Student: How does a small protein grip a site that combines an exposed strand edge, greasy side chains and scattered charges? The target is a dithiol-disulfide isomerase from Carnobacterium.

Target: MVERTKQVELFLFINPISHDSLKMEEEAFKFIDTYENNSQITIYPYHNTHTLYSYMIKNQLSFENATLWNNLHNDSYHLSLAFIAASIQGKKKGRRFLMDLQRKMMNQNELLSKDLVIDAAKKANLDVEMFLVDFHSTFVQKLFLSDQNFSQAMGIRETPSCLLVITDEEKKATLIENFITAEDLYQMV

Starting 65-residue minibinder: MIRNISVEEFRQLLDFMEKVNELLKEFGPNMEKIMKAVKERGALPSDGEMAKKFEKLAKKLLESS

Folding the sequences together gives this model.
Amino acid sequence: MVERTKQVELFLFINPISHDSLKMEEEAFKFIDTYENNSQITIYPYHNTHTLYSYMIKNQLSFENATLWNNLHNDSYHLSLAFIAASIQGKKKGRRFLMDLQRKMMNQNELLSKDLVIDAAKKANLDVEMFLVDFHSTFVQKLFLSDQNFSQAMGIRETPSCLLVITDEEKKATLIENFITAEDLYQMV
Amino acid sequence: MIRNISVEEFRQLLDFMEKVNELLKEFGPNMEKIMKAVKERGALPSDGEMAKKFEKLAKKLLESS
Repeated sequence: MVERTKQVELFLFINPISHDSLKMEEEAFKFIDTYENNSQITIYPYHNTHTLYSYMIKNQLSFENATLWNNLHNDSYHLSLAFIAASIQGKKKGRRFLMDLQRKMMNQNELLSKDLVIDAAKKANLDVEMFLVDFHSTFVQKLFLSDQNFSQAMGIRETPSCLLVITDEEKKATLIENFITAEDLYQMV
Repeated sequence: MIRNISVEEFRQLLDFMEKVNELLKEFGPNMEKIMKAVKERGALPSDGEMAKKFEKLAKKLLESS
């Protein structure tokens, strides 16, 4: 209560197809919902050969299976583009879109498809026609690459990662390259 | 793994990347117009090595296939 006057920003670097990333997103929002003042969260999809390899090892999947590798790559890539396209229409709408879709894929075992993406867009109250144009656009592809370049320049090596920035009297930026809970975040502010 | 990073360097990088994204929206993927605007609008930091790093990031983004 008293020590909750600090301005806090969370920057999450996530693998959009990973259950661990979804869980950390949920913990981050749990923290933000209970933190009273001046808190924000930003989500960066981060997908490359390393994060896909790490995901497959962690989930005991054979990275020698080229078909599985390609399917996981395509799902991660397209989910990232869809998230960015949704976010053009609003940061909160984009986050709602992403997490709704992730929950369906991971908690309800639904496969990523055009129908699933469109349903998530409708639930997030997006202009679906605009969203589909952006989703397939070169502009959104460039925004995705911008996110990758930013994450690499930040030195992000693992997903999920959380950058906790405190901007009150003692400016601090702490990068946590592990899963972190809302309680862990609360103890660090 | 938990480590501290420079708040100032983080803010400079974030601000730079946000400016590049705005120019992408304004000019599309027109590399010449974006790079000209980056230089003219003072979006590069004064530190020469950091400025080179940021310029390289923008070029990489614009030249990707």

Tutor: The starting design pairs a short strand with that edge and lays helices over the nonpolar surface. Every structure and binding verdict here comes from computation, with nothing measured.

Student: The first candidate changes binder Lys53 to Asn and Leu57 to Tyr. Both graze target Ala153, and Leu57 also grazes Asn149. Say whether this raises binding.

Tutor: It doesn't; predicted binding falls. Asn53 packs on Ala153 and Tyr57 on Asn149, but binder Leu61 loses its hold on target Lys142. The bulky ring may shift the helix.

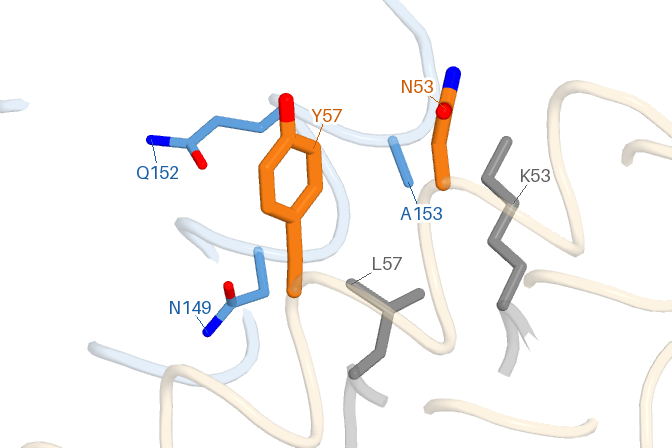
Leu57 to Tyr and Lys53 to Asn near target Asn149, Gln152 and Ala153, with old side chains gray, new ones orange and target residues blue. In every panel, a dashed line is a polar contact in that particular model; a bond that most other predictions lack is treated as absent in the text.

Student: Next are binder Val7 to Arg and Leu61 to Ala. Val7 touches target Lys171, Lys172 and Ala173; Leu61 touches Lys142, Leu145 and Ser146. Would dropping this candidate mean missing a better binder?

Tutor: No, predicted binding declines sharply, with no reliable pose. Arginine may be repelled by the lysines, and alanine offers less packing surface.

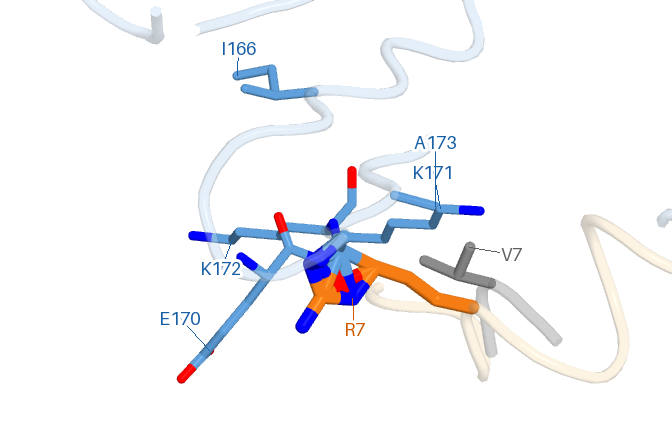
Val7 to Arg beside target Lys171, Lys172 and Ala173.

Student: Binder Leu13 to Pro and Leu14 to Met: both leucines contact target Phe150, with Leu13 also on Ala153 and Met154, and Leu14 on Phe11. Gain, loss, or wash?

Tutor: A large predicted loss, and the model cannot place the binder confidently. Proline probably disrupts this helix, although methionine's share is unknown.

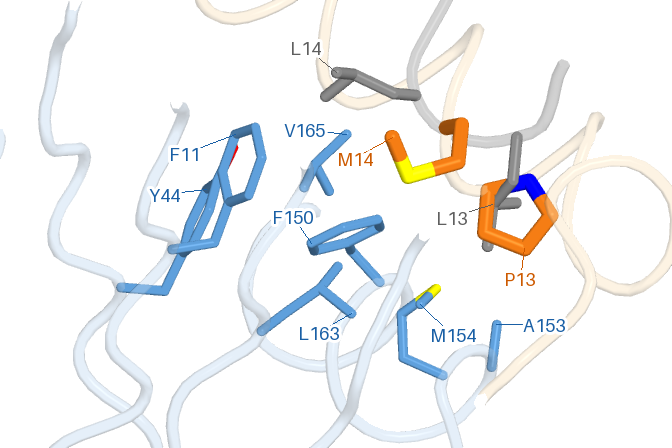
Leu13 to Pro and Leu14 to Met near target Phe11, Phe150 and Met154.

Student: Binder Arg11 forms a salt bridge with target Glu9. Does Arg11 to Met, with Leu61 to His at the Lys142 contact, raise binding?

Tutor: It doesn't; predicted binding is flat. Met11 only brushes target Lys171, while His61 hydrogen-bonds to Asn149. The bridge may be dispensable, or the changes may offset each other.

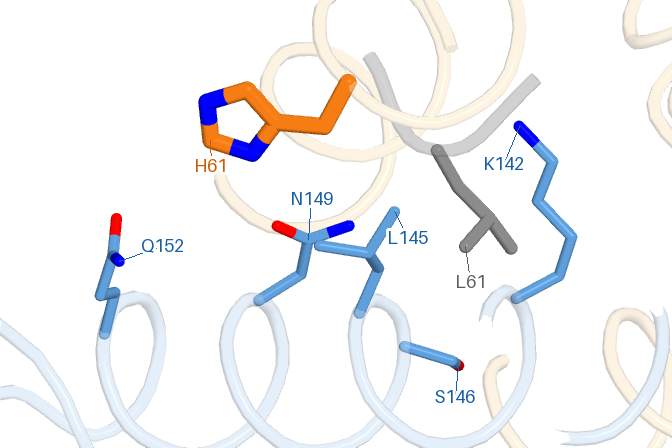
Leu61 to His among target Lys142, Ser146 and Asn149.

Student: I'm tempted to drop binder Leu24 to Asp with Leu57 to Tyr. Leu24 rests on target Phe139 and Lys142, and Leu57 skims Ala153. Would I miss an improvement?

Tutor: No, it is predicted to bind far worse, without a trustworthy pose. Burying a carboxylate against phenylalanine is probably costly, though Tyr57 is also suspect.

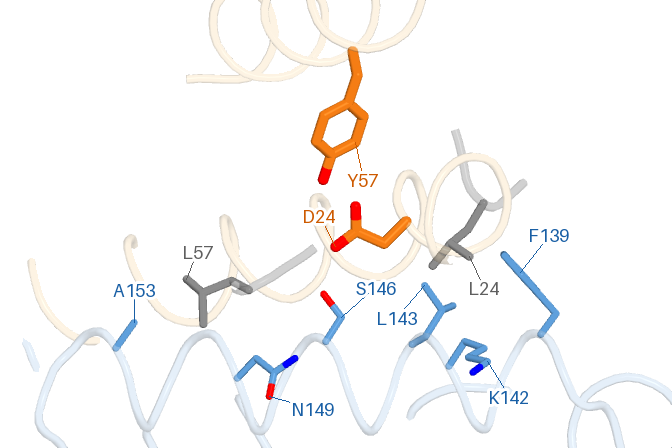
Leu24 to Asp and Leu57 to Tyr, laid onto the template's pose near target Phe139, Lys142 and Asn149.

Student: Quick check on binder Met1 to Leu and Pro29 to Ile. Met1's backbone bonds to target Glu177 and Asn178, and Pro29 grazes Lys142. Gain, loss, or wash?

Tutor: A large computed loss. Leu1 keeps only the Glu177 bond, Ile29 has no stable contact, and binder Leu61 releases Lys142. Those changes hardly explain so steep a fall.

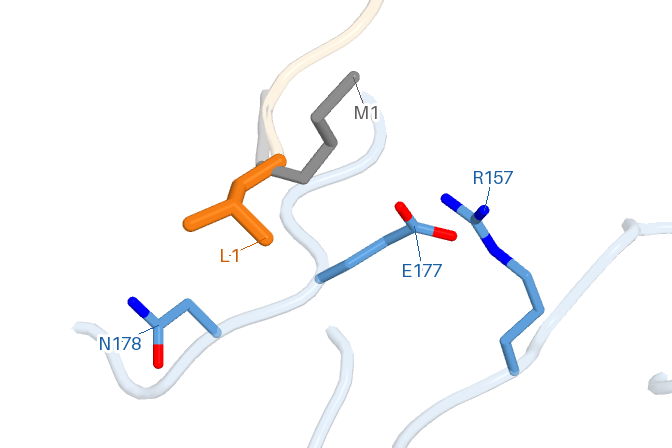
Met1 to Leu beside target Glu177 and Asn178.

Student: Binder Arg3 bridges to target Glu177 and bonds to the Gly155 and Leu175 backbones. Say whether Arg3 to Lys, with Leu13 to Tyr on the Phe150 patch, raises binding.

Tutor: It lowers predicted binding. Lys3 keeps only the Leu175 contacts, and Tyr13 loses Phe150. Lysine lacks arginine's forked hydrogen-bonding tip, and tyrosine may fit poorly; either could be responsible.

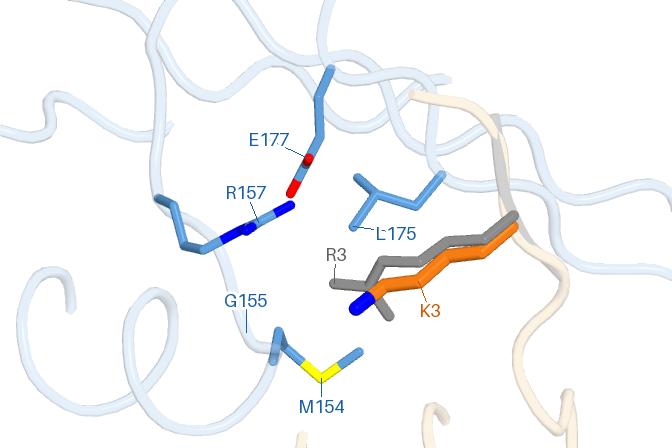
Arg3 to Lys near target Gly155, Leu175 and Glu177.

Student: Now binder Val7 to Phe and Ala58 to Leu. Val7 lies against target Lys171 through Ala173, while Ala58 has no regular contact. Would dropping this mean missing a better binder?

Tutor: Yes, keep it; it is predicted to bind better, and both mutations enter the template, our running best. Phe7 trades Ala173 for Val165 and still packs on both lysines, whose carbon chains plausibly suit a ring. Leu58 stays off the target but could help the fold.

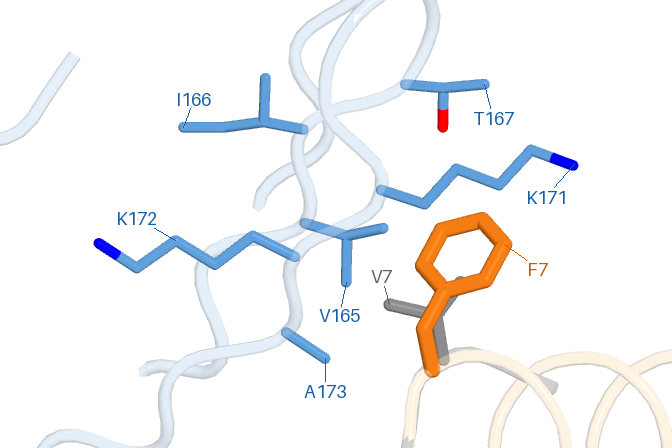
Val7 to Phe near target Val165, Lys171 and Lys172.

Student: Binder Phe7 to Trp at that Val165 contact, plus Pro29 to Val, where proline now packs on target Lys142: gain, loss, or wash?

Tutor: A predicted wash. Trp7 gives up Val165 but hydrogen-bonds to target Thr167 and the Ile166 backbone, while Val29 retains Lys142. Polar contacts may merely replace the lost packing.

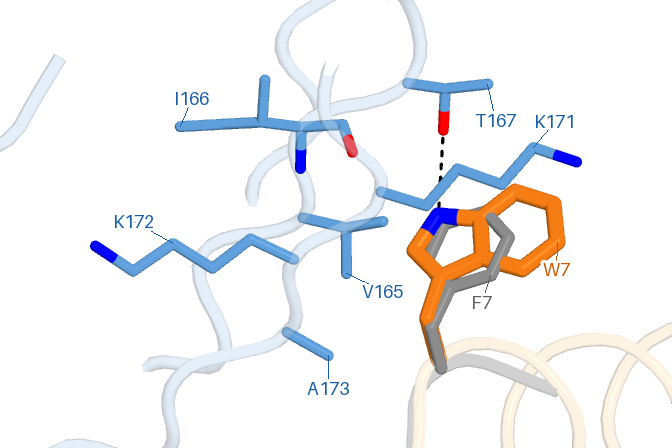
Phe7 to Trp near target Val165, Ile166 and Thr167.

Student: Do binder Pro29 to Phe and Leu61 to Ile raise binding? Pro29 touches target Lys142; Leu61 bonds to it and packs on Leu145 and Ser146.

Tutor: They don't; computed binding holds level. Phe29 adds target Thr138, and Ile61 packs on Ser146 and Asn149, losing Lys142 and Leu145. Contacts seem to be exchanged without net benefit.

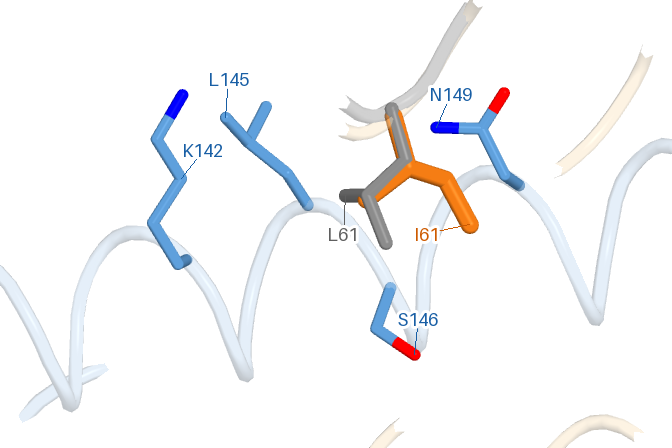
Leu61 to Ile near target Leu145, Ser146 and Asn149.

Student: I'm tempted to drop binder Leu61 to Phe with Ser64 to Ala. Both original residues touch target Lys142 and Leu145, Ser64 only lightly. Would I miss anything?

Tutor: No, predicted binding declines. Phe61 packs broadly, reaching Asn149, but loses the backbone bond to Lys142, and Ala64 makes no lasting contact. The ring may be too large to seat well.

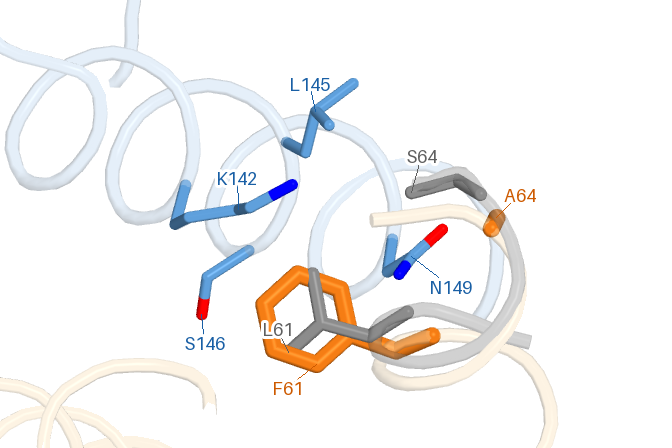
Leu61 to Phe and Ser64 to Ala near target Lys142, Leu145 and Asn149.

Student: Binder Met31 to Lys and Ser65 to Asn: Met31 is off the interface, and Ser65 grazes target Lys142. Gain, loss, or wash?

Tutor: A predicted gain, so both join the template. Lys31 remains off the interface and Asn65 still only grazes Lys142, so contacts don't explain it.

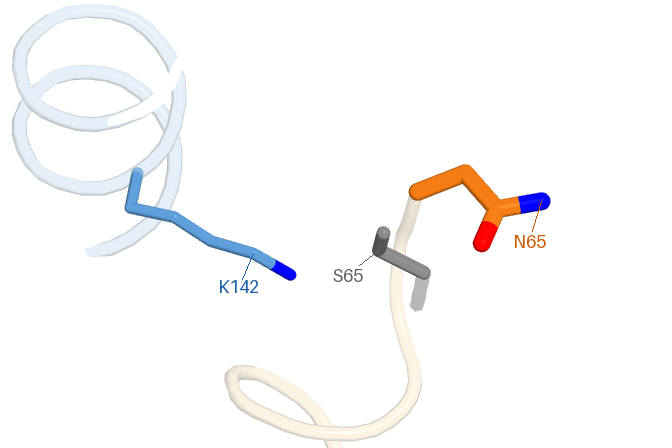
Ser65 to Asn beside target Lys142.

Student: Say whether binder Asn4 to Asp and Leu57 to Val raise binding. Asn4 hydrogen-bonds to target Thr174, and Leu57 packs on Ala153.

Tutor: They don't; the prediction is flat. Asp4 keeps the bond, probably because either residue can accept one. Val57 just skims Asn149 and Ala153.

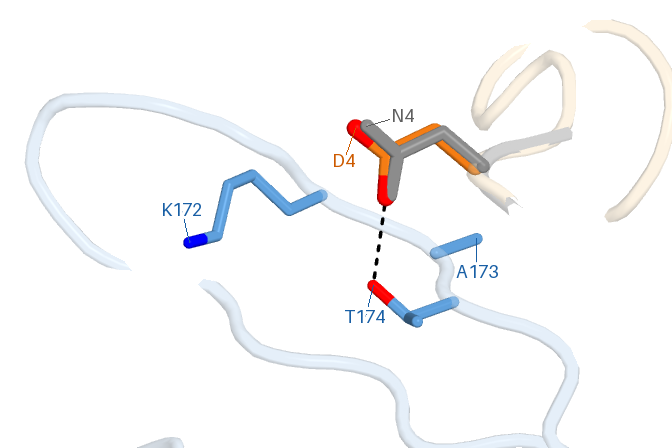
Asn4 to Asp beside target Thr174.

Student: Binder Glu9 to Asp changes a residue without steady contact, and comes with Leu61 to Phe at the target's Lys142, Leu145 and Ser146. Would dropping this lose a better binder?

Tutor: No, modelled binding falls. Phe61 reaches Asn149 but loses the Lys142 bond, while binder Leu24 leaves target Phe139 and binder Lys60 leaves Gln152. Two declines implicate Phe61, although it never appears alone.

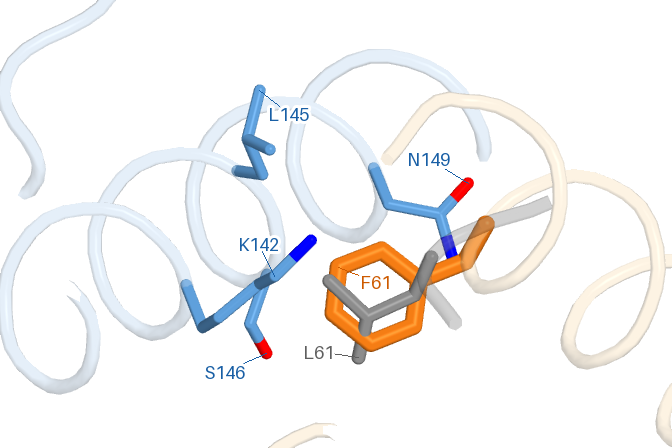
Leu61 to Phe among target Leu145, Ser146 and Asn149.

Student: Binder Ile2 to Lys and Gly48 to Pro: Ile2 packs on target Ile176, and Gly48 has no regular partner. Gain, loss, or wash?

Tutor: A computed wash. Lys2 keeps Ile176 and adds Met188, its carbon chain apparently substituting for isoleucine. Pro48 stays clear of the target.

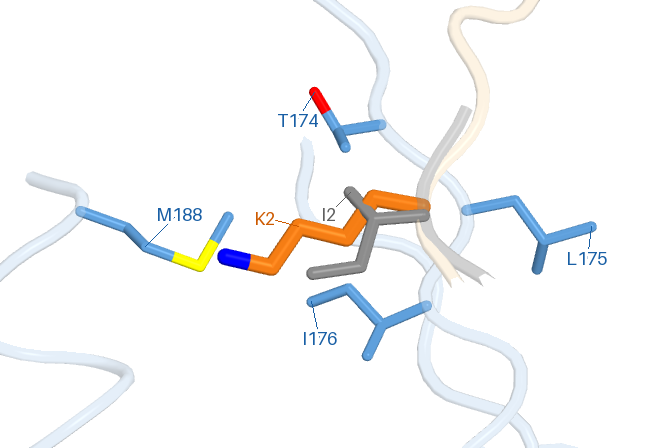
Ile2 to Lys near target Ile176 and Met188.

Student: Do binder Pro29 to Gly and Gly42 to Lys raise binding? Pro29 rests on target Lys142, while Gly42 is off the interface.

Tutor: They don't; predicted binding is about the same. Neither new residue holds a contact, and binder Ser64 loses its bond to Lys142. Proline's packing appears optional.

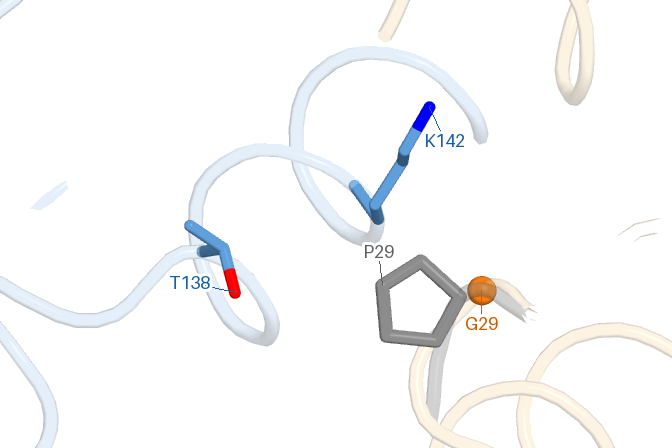
Pro29 to Gly near target Thr138 and Lys142.

Student: Which design comes out best?

Tutor: The template carrying Val7 to Phe, Ala58 to Leu, Met31 to Lys and Ser65 to Asn. It is predicted to bind better than the start, with a confidently modelled interface.

Final sequence: MIRNISFEEFRQLLDFMEKVNELLKEFGPNKEKIMKAVKERGALPSDGEMAKKFEKLLKKLLESN

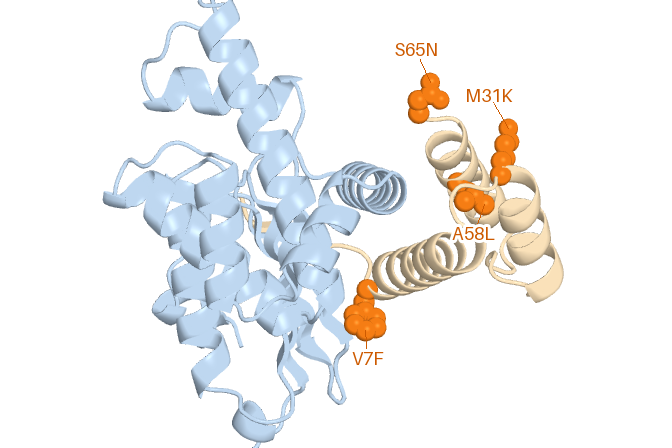
The final complex, with the target pale blue, the binder pale orange and side chains that differ from the start as orange spheres.

Student: What does this target want from a binder?

Tutor: The predictions favor a strand paired with target Ala173, Leu175 and Glu177, with binder Arg3 supplying a salt bridge. Nonpolar binder residues Phe10, Leu13, Leu14 and Met17 cover target Phe150 and its neighbors, and Leu24 covers Phe139, though Phe10 and Met17 are never varied.

On the binder, they favor an aromatic ring at position 7 and a medium-sized side chain at 61, while positions 2, 4 and 11 look tolerant. They argue against proline or tyrosine at 13, aspartate at 24, arginine at 7, lysine at 3, tyrosine at 57, and alanine or phenylalanine at 61. Leucine at 1 with isoleucine at 29 also fares badly. Because the mutations come in pairs, each single-position preference remains an inference.